Client: My target is diamine N-acetyltransferase: MTQDTKLSLREVTASTVRTICRLEVMEHQKRFVAPNSVSIAQAYFCEEAWFRAIYHEDTPVGFLMLHEELEKGQYFLWRFMIDKEHQGKGYGKEALQLLVDRIKGMPNATGLTLSCVPSADGPEDFYKKLDFSFTGEIDVGEKVYRLDF

The starting design is a nanobody: QVKLEESGGGLVQAGGSLRLSCAASERSLIFFSMAWFRQAPGAEREFVAVIREFGDITYYADSVKGRFTISRDNAKVTVYLQMNNLKREDTAVYFCAVSPISSRRMFQSGRGYWGQGTQVTVSS

How does it sit?

Consultant: All structures and outcomes here are computed, not measured. Numbering runs sequentially along each chain, without an antibody scheme. CDR1 lies against the target helix bearing Ala41, Gln42 and Phe45. CDR2 forms salt bridges with target Arg79 and Glu142. CDR3 covers target His67, Phe76 and Trp78, while framework Phe47 meets target Val140.

Client: Binder Arg52 pairs with target Glu142, close to target Arg79, and binder Arg111 pairs with target Glu48 and Glu69. Any binding benefit from Arg52Tyr + Arg111His?

Consultant: None. It's a predicted liability. No reliable pose emerges, but giving up salt bridges at two acidic sites is a plausible cause.

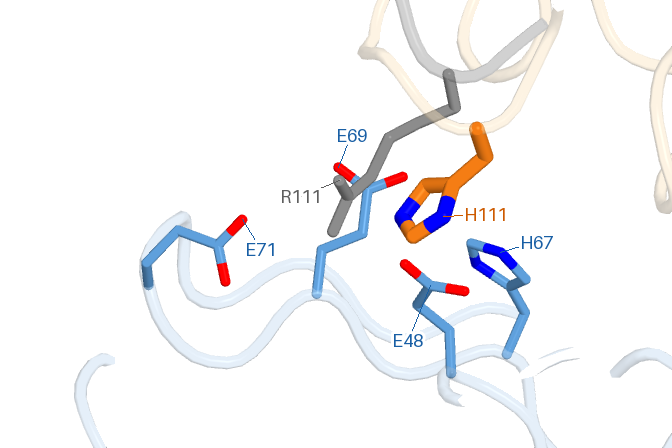
Arg111His laid onto the earlier pose, with the old side chain gray, the new one orange, and target Glu48, His67 and Glu69 blue. In every panel, a dashed line is a polar contact in that particular model; only those that persist from model to model count as bonds in the text.

Client: Ser103 in CDR3 hydrogen-bonds to target Asp139. Does Ser103His bring about stronger binding than the start?

Consultant: No, predicted binding weakens. The variant's placement is uncertain, so I can only suggest that a ring fits poorly where the small hydroxyl sits.

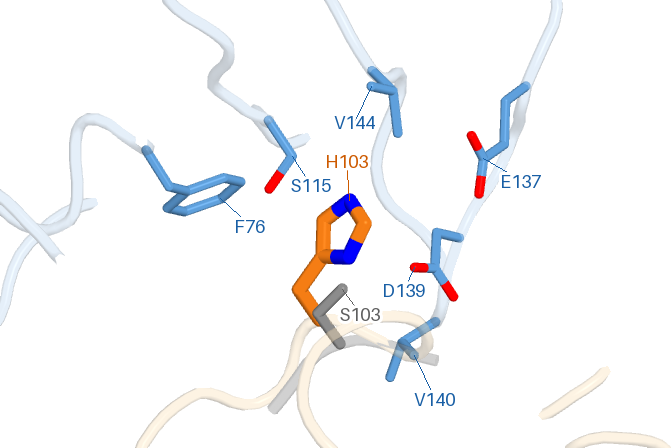
Ser103His near target Phe76, Asp139 and Val140.

Client: Phe32 in CDR1 rests on target Phe45, while Ser109 in CDR3 has no consistent partner. Is Phe32Arg + Ser109Arg an improvement or a regression?

Consultant: A large predicted regression, with no dependable pose. Replacing aromatic packing with a charge may be responsible, though the edits aren't separated.

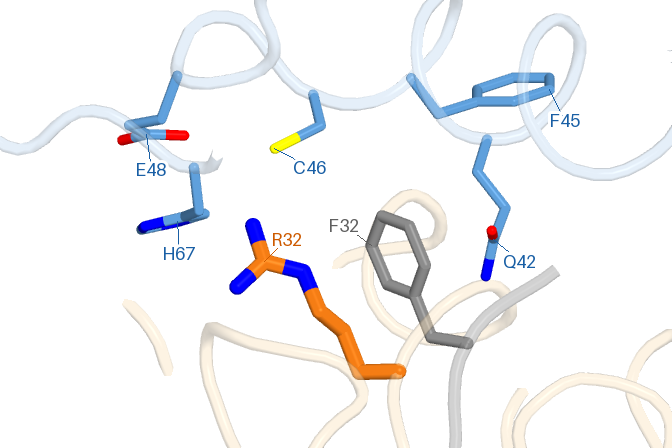
Phe32Arg near target Gln42, Phe45 and Cys46.

Client: Phe54 in CDR2 touches target Val33 and Ala34, and Arg104 in CDR3 has a backbone hydrogen bond to target Asp139. Would you expect Phe54Tyr + Arg104Leu to destabilise the complex?

Consultant: No, it is predicted to be stabilised, making this the best design so far. Tyr54 lies against target Ala34, Pro35 and Val38. Leu104 keeps the backbone bond and adds packing against target Asp139 and Val140. Together these seem to outweigh losses that include binder Glu53's hydrogen bond to target Gln42.

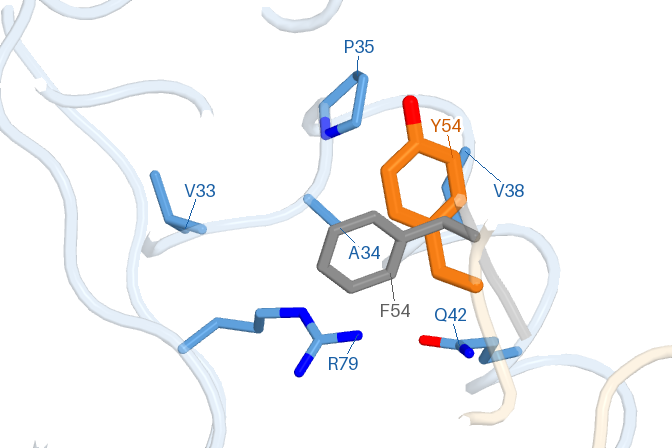
Phe54Tyr with target Val33, Ala34, Pro35 and Val38.

Client: Binder Arg52 and Glu53 pair with target Glu142 and Arg79, respectively. If Arg52Lys + Glu53Gln were added, would binding suffer?

Consultant: Yes, predicted binding would suffer. Lys52 retains its salt bridge, but Gln53 only grazes target Gln42, and binder Tyr54 leaves target Val38. Losing the charge opposite target Arg79 is the likeliest cost.

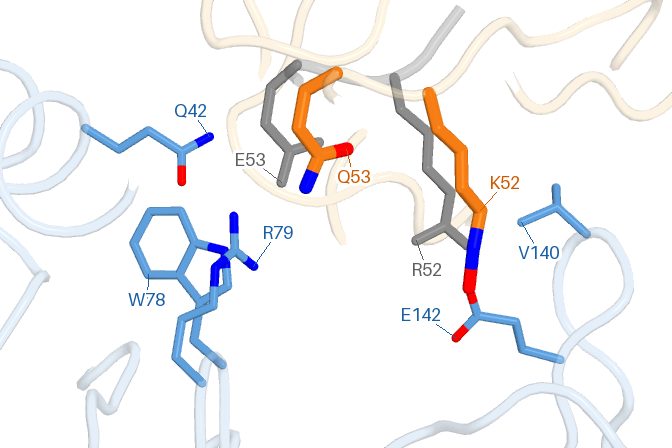
Arg52Lys + Glu53Gln with target Gln42, Arg79 and Glu142.

Client: Binder Ser28 touches target Phe45, Arg105 brushes target Phe76, Glu137 and Asp139, and Arg111 bridges to target Glu48 and Glu69. Does Ser28Asp + Arg105Tyr + Arg111Met tend to improve or spoil binding?

Consultant: It is predicted to spoil it. Tyr105 meets target Phe76 and hydrogen-bonds to target Gln74 and, through backbone, Asp139. However, Asp28 loses its hold, and Met111 lies against target Glu48 and His67 without salt bridges. Those losses may outweigh the tyrosine's contacts.

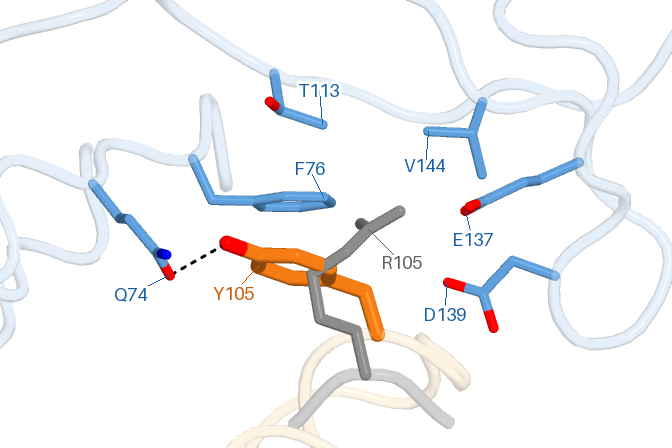
Arg105Tyr with target Gln74, Phe76 and Asp139.

Client: With binder Ser28 still on target Phe45, and Pro100 in CDR3 on target Cys46 and Trp78, any benefit from Ser28Met + Pro100Leu?

Consultant: Yes, a predicted benefit, and both edits carry forward. Met28 stays on target Phe45, while Leu100 keeps proline's partners and adds target Gln42 and Phe45. Binder Glu53 regains its bond to target Gln42, although Ser103 loses its bond to target Asp139. Leucine plausibly fills the space between helix and strand more fully.

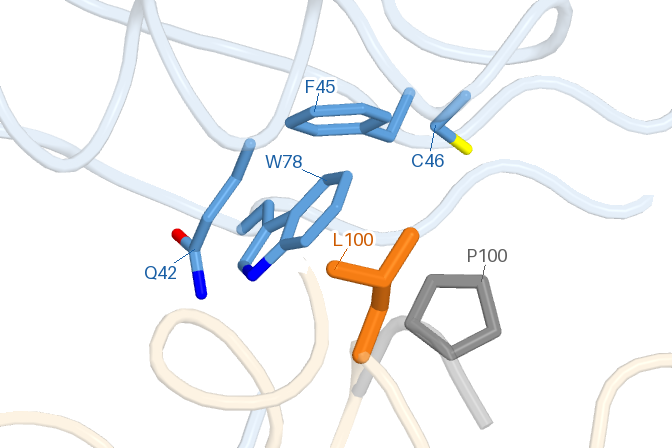
Pro100Leu among target Gln42, Phe45, Cys46 and Trp78.

Client: Binder Glu53 now engages target Gln42 and Arg79, and Arg105 engages target Glu69 and Gln74, near Lys72. Does Glu53Trp + Arg105Ile strengthen binding over the best design so far?

Consultant: No, modelled binding weakens sharply. Trp53 lies on target Pro35 and Val38, and Ile105 on target Asp139 and Val144. Each edit surrenders a salt bridge, which the new packing apparently cannot repay.

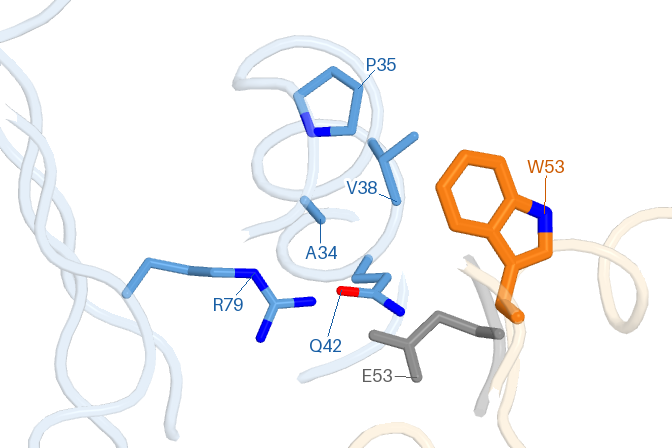
Glu53Trp with target Pro35, Val38, Gln42 and Arg79.

Client: Binder Leu100 spans target Gln42, Phe45, Cys46 and Trp78, and Arg111 pairs with target Glu48. Is Leu100Val + Arg111Lys an improvement or a regression?

Consultant: A predicted regression. Lys111 preserves its salt bridge, but Val100 reaches only target Trp78, suggesting that valine is too short. Binder Arg105 also loses its bridge to target Glu69.

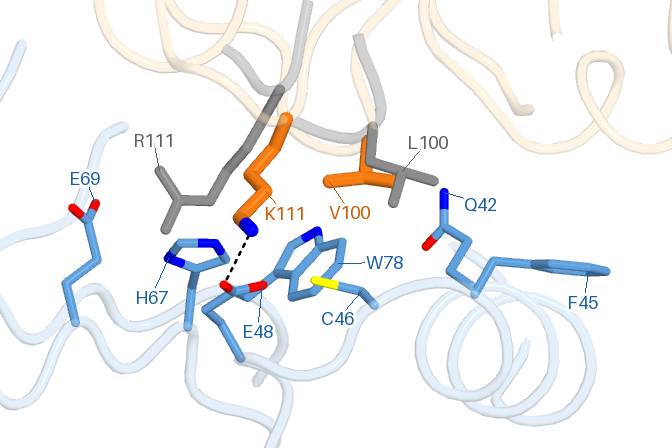
Leu100Val + Arg111Lys with target Gln42, Phe45, Glu48 and Trp78.

Client: In CDR1, Met28 touches target Phe45, and Phe31 touches target Ala41 and Phe45, with a backbone bond to Gln42. Would Met28Thr + Phe31Leu destabilise the complex?

Consultant: Yes, that is the prediction. Thr28 makes no lasting contact, and Leu31 keeps target Gln42 and Phe45 but not Ala41. Thinner coverage of this helix may explain it.

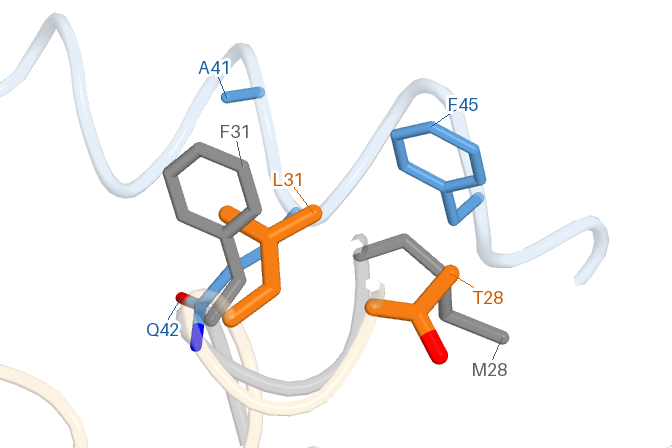
Met28Thr + Phe31Leu beside target Ala41, Gln42 and Phe45.

Client: Ile101 in CDR3 nestles among target His67, Phe76 and Trp78. With Ile101Val, would binding suffer?

Consultant: Yes, predicted binding would suffer badly. Val101 retains only target Trp78, and binder Arg105 loses target Glu69 and Gln74. Removing a single carbon appears to leave this aromatic pocket underfilled.

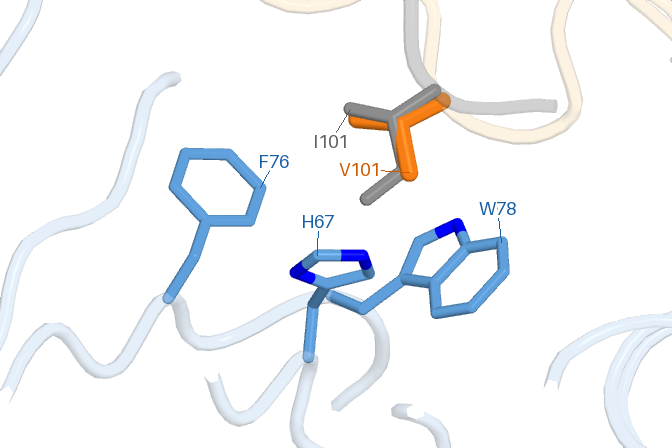
Ile101Val with target His67, Phe76 and Trp78.

Client: Binder Phe31 still contacts target Ala41, Gln42 and Phe45. Does Phe31Leu alone improve or spoil binding?

Consultant: It is predicted to improve it, and joins the best design so far. Leu31 has the same partners, so the contacts don't explain the gain. The result does implicate Thr28 in the earlier pair's decline.

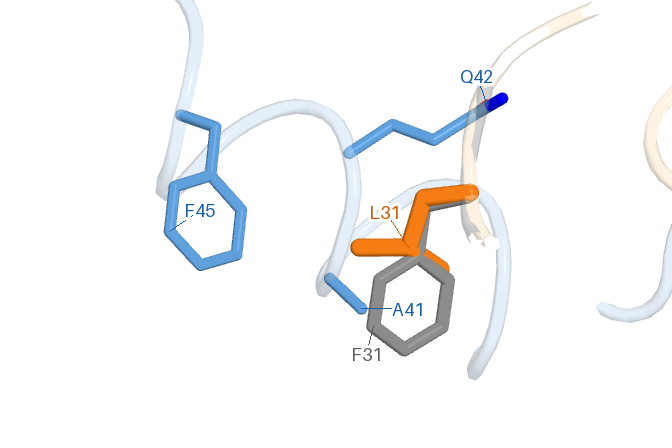
Phe31Leu beside target Ala41, Gln42 and Phe45.

Client: Ser33 in CDR1 and Asp56 in CDR2 lack stable target contacts, and Ser102 in CDR3 skims target Asp139 and Val140. Any benefit from Ser33Asn + Asp56Gly + Ser102Leu?

Consultant: Yes, a predicted benefit, and all three are kept. Asn33 and Gly56 remain unengaged, while Leu102 settles against target Val140 and Glu142. Binder Tyr59 also gains target Pro118. Leucine's larger nonpolar surface could be the reason, but no edit is isolated.

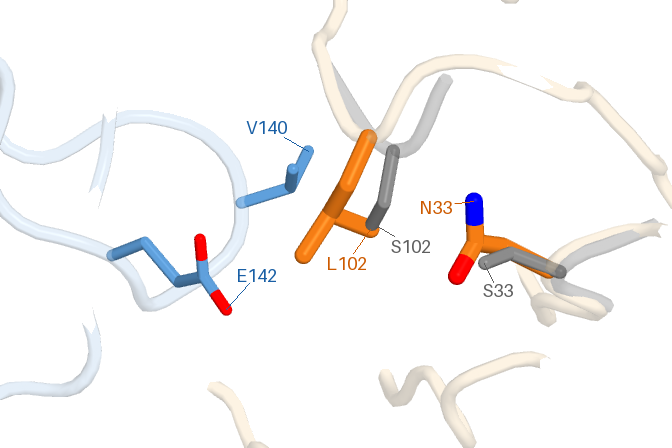
Ser102Leu + Ser33Asn with target Val140 and Glu142.

Client: Binder Met28 leans on target Phe45, and Arg111 pairs with target Glu48. Does Met28Ser + Arg111Lys bring stronger binding?

Consultant: No, predicted binding roughly matches the best design so far, which stays unchanged. Ser28 and Lys111 preserve those contacts, probably explaining the tolerance.

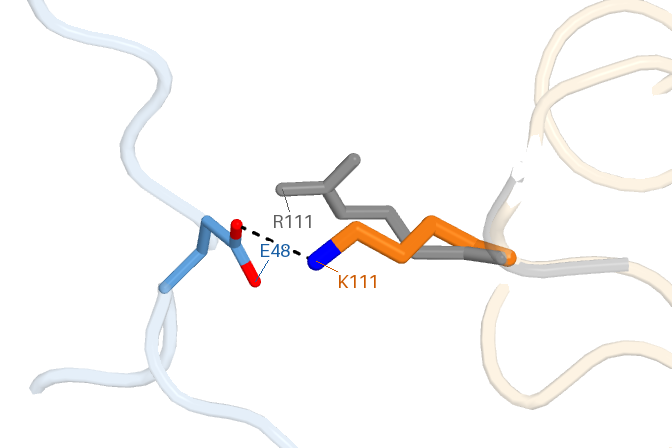
Arg111Lys with target Glu48.

Client: In CDR2, Gly55 grazes target Arg31, while Tyr59 covers target Val117, Pro118, Gly141 and Glu142, hydrogen-bonding to that glutamate. Is Gly55Leu + Tyr59Lys an improvement or a regression?

Consultant: A large predicted regression. Lys59 gains a salt bridge to target Glu142 but otherwise touches only Gly141, and Leu55 merely brushes target Lys30 and Arg31. Binder Tyr54 and Ile57 lose packing too. Both the missing ring and a loop disturbed by replacing glycine could contribute.

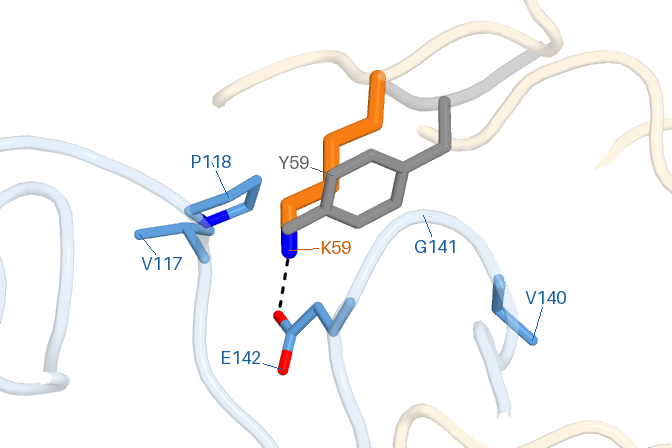
Tyr59Lys with target Val117, Pro118, Gly141 and Glu142.

Client: Binder Ile101 remains against target His67, Phe76 and Trp78. Would you expect Ile101Thr to destabilise the complex?

Consultant: Yes, severe destabilisation is predicted. Thr101 touches only target Trp78, and binder Tyr59 loses target Pro118 and Glu142. Since nonpolar valine also fares badly, lost reach probably matters beyond any cost of the hydroxyl.

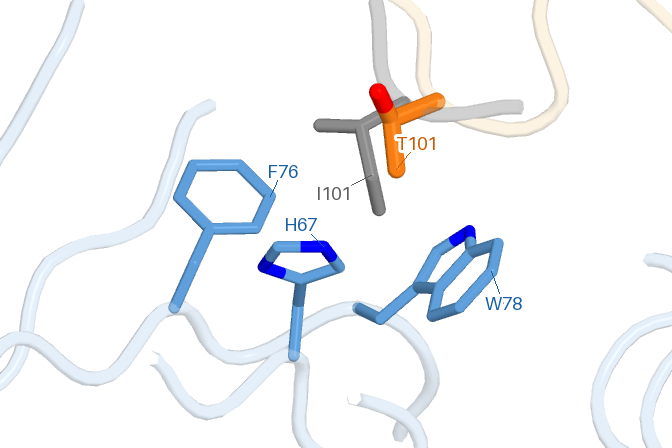
Ile101Thr with target His67, Phe76 and Trp78.

Client: Which design comes out best overall?

Consultant: The one carrying Ser28Met + Phe31Leu + Ser33Asn + Phe54Tyr + Asp56Gly + Pro100Leu + Ser102Leu + Arg104Leu: QVKLEESGGGLVQAGGSLRLSCAASERMLILFNMAWFRQAPGAEREFVAVIREYGGITYYADSVKGRFTISRDNAKVTVYLQMNNLKREDTAVYFCAVSLILSLRMFQSGRGYWGQGTQVTVSS

It is predicted to bind far better than the start, with a confidently modelled interface.

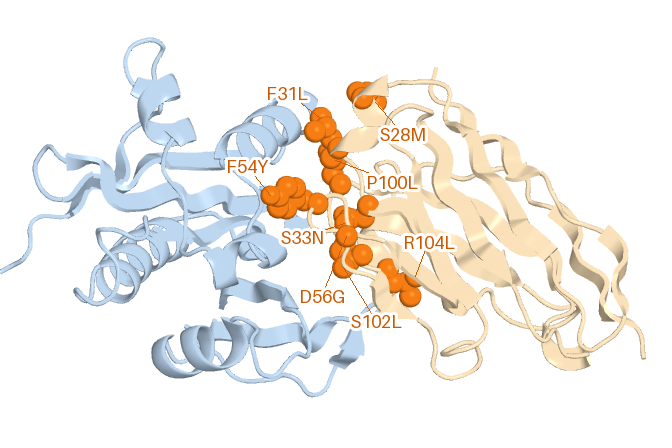
The whole final complex, target pale blue and binder pale orange, with side chains that differ from the start as orange spheres.

Client: So what does this target want from a binder?

Consultant: The predictions favor aliphatic CDR3 side chains with enough reach. The clearest case is Ile101 against target His67, Phe76 and Trp78, followed by Leu100 spanning target Phe45 and Trp78. Binder Leu102 and Leu104 appear to suit the target's Asp139 to Glu142 stretch, although both arrive with other edits. At the helix around target Phe45, binder position 31 prefers leucine to phenylalanine, and position 28 accepts methionine or serine.

Around that core, the predictions favor binder tyrosines at 54 and 59 against target loops, along with matched charges: Arg52 with target Glu142, Glu53 with target Arg79, Arg105 with target Glu69, and arginine or lysine at 111 with target Glu48. They argue against shortening Ile101 and, from combined edits only, against valine at 100, aspartate or threonine at 28, charges replacing the binder's rings at 32 and 59, and trading salt bridges for extra packing.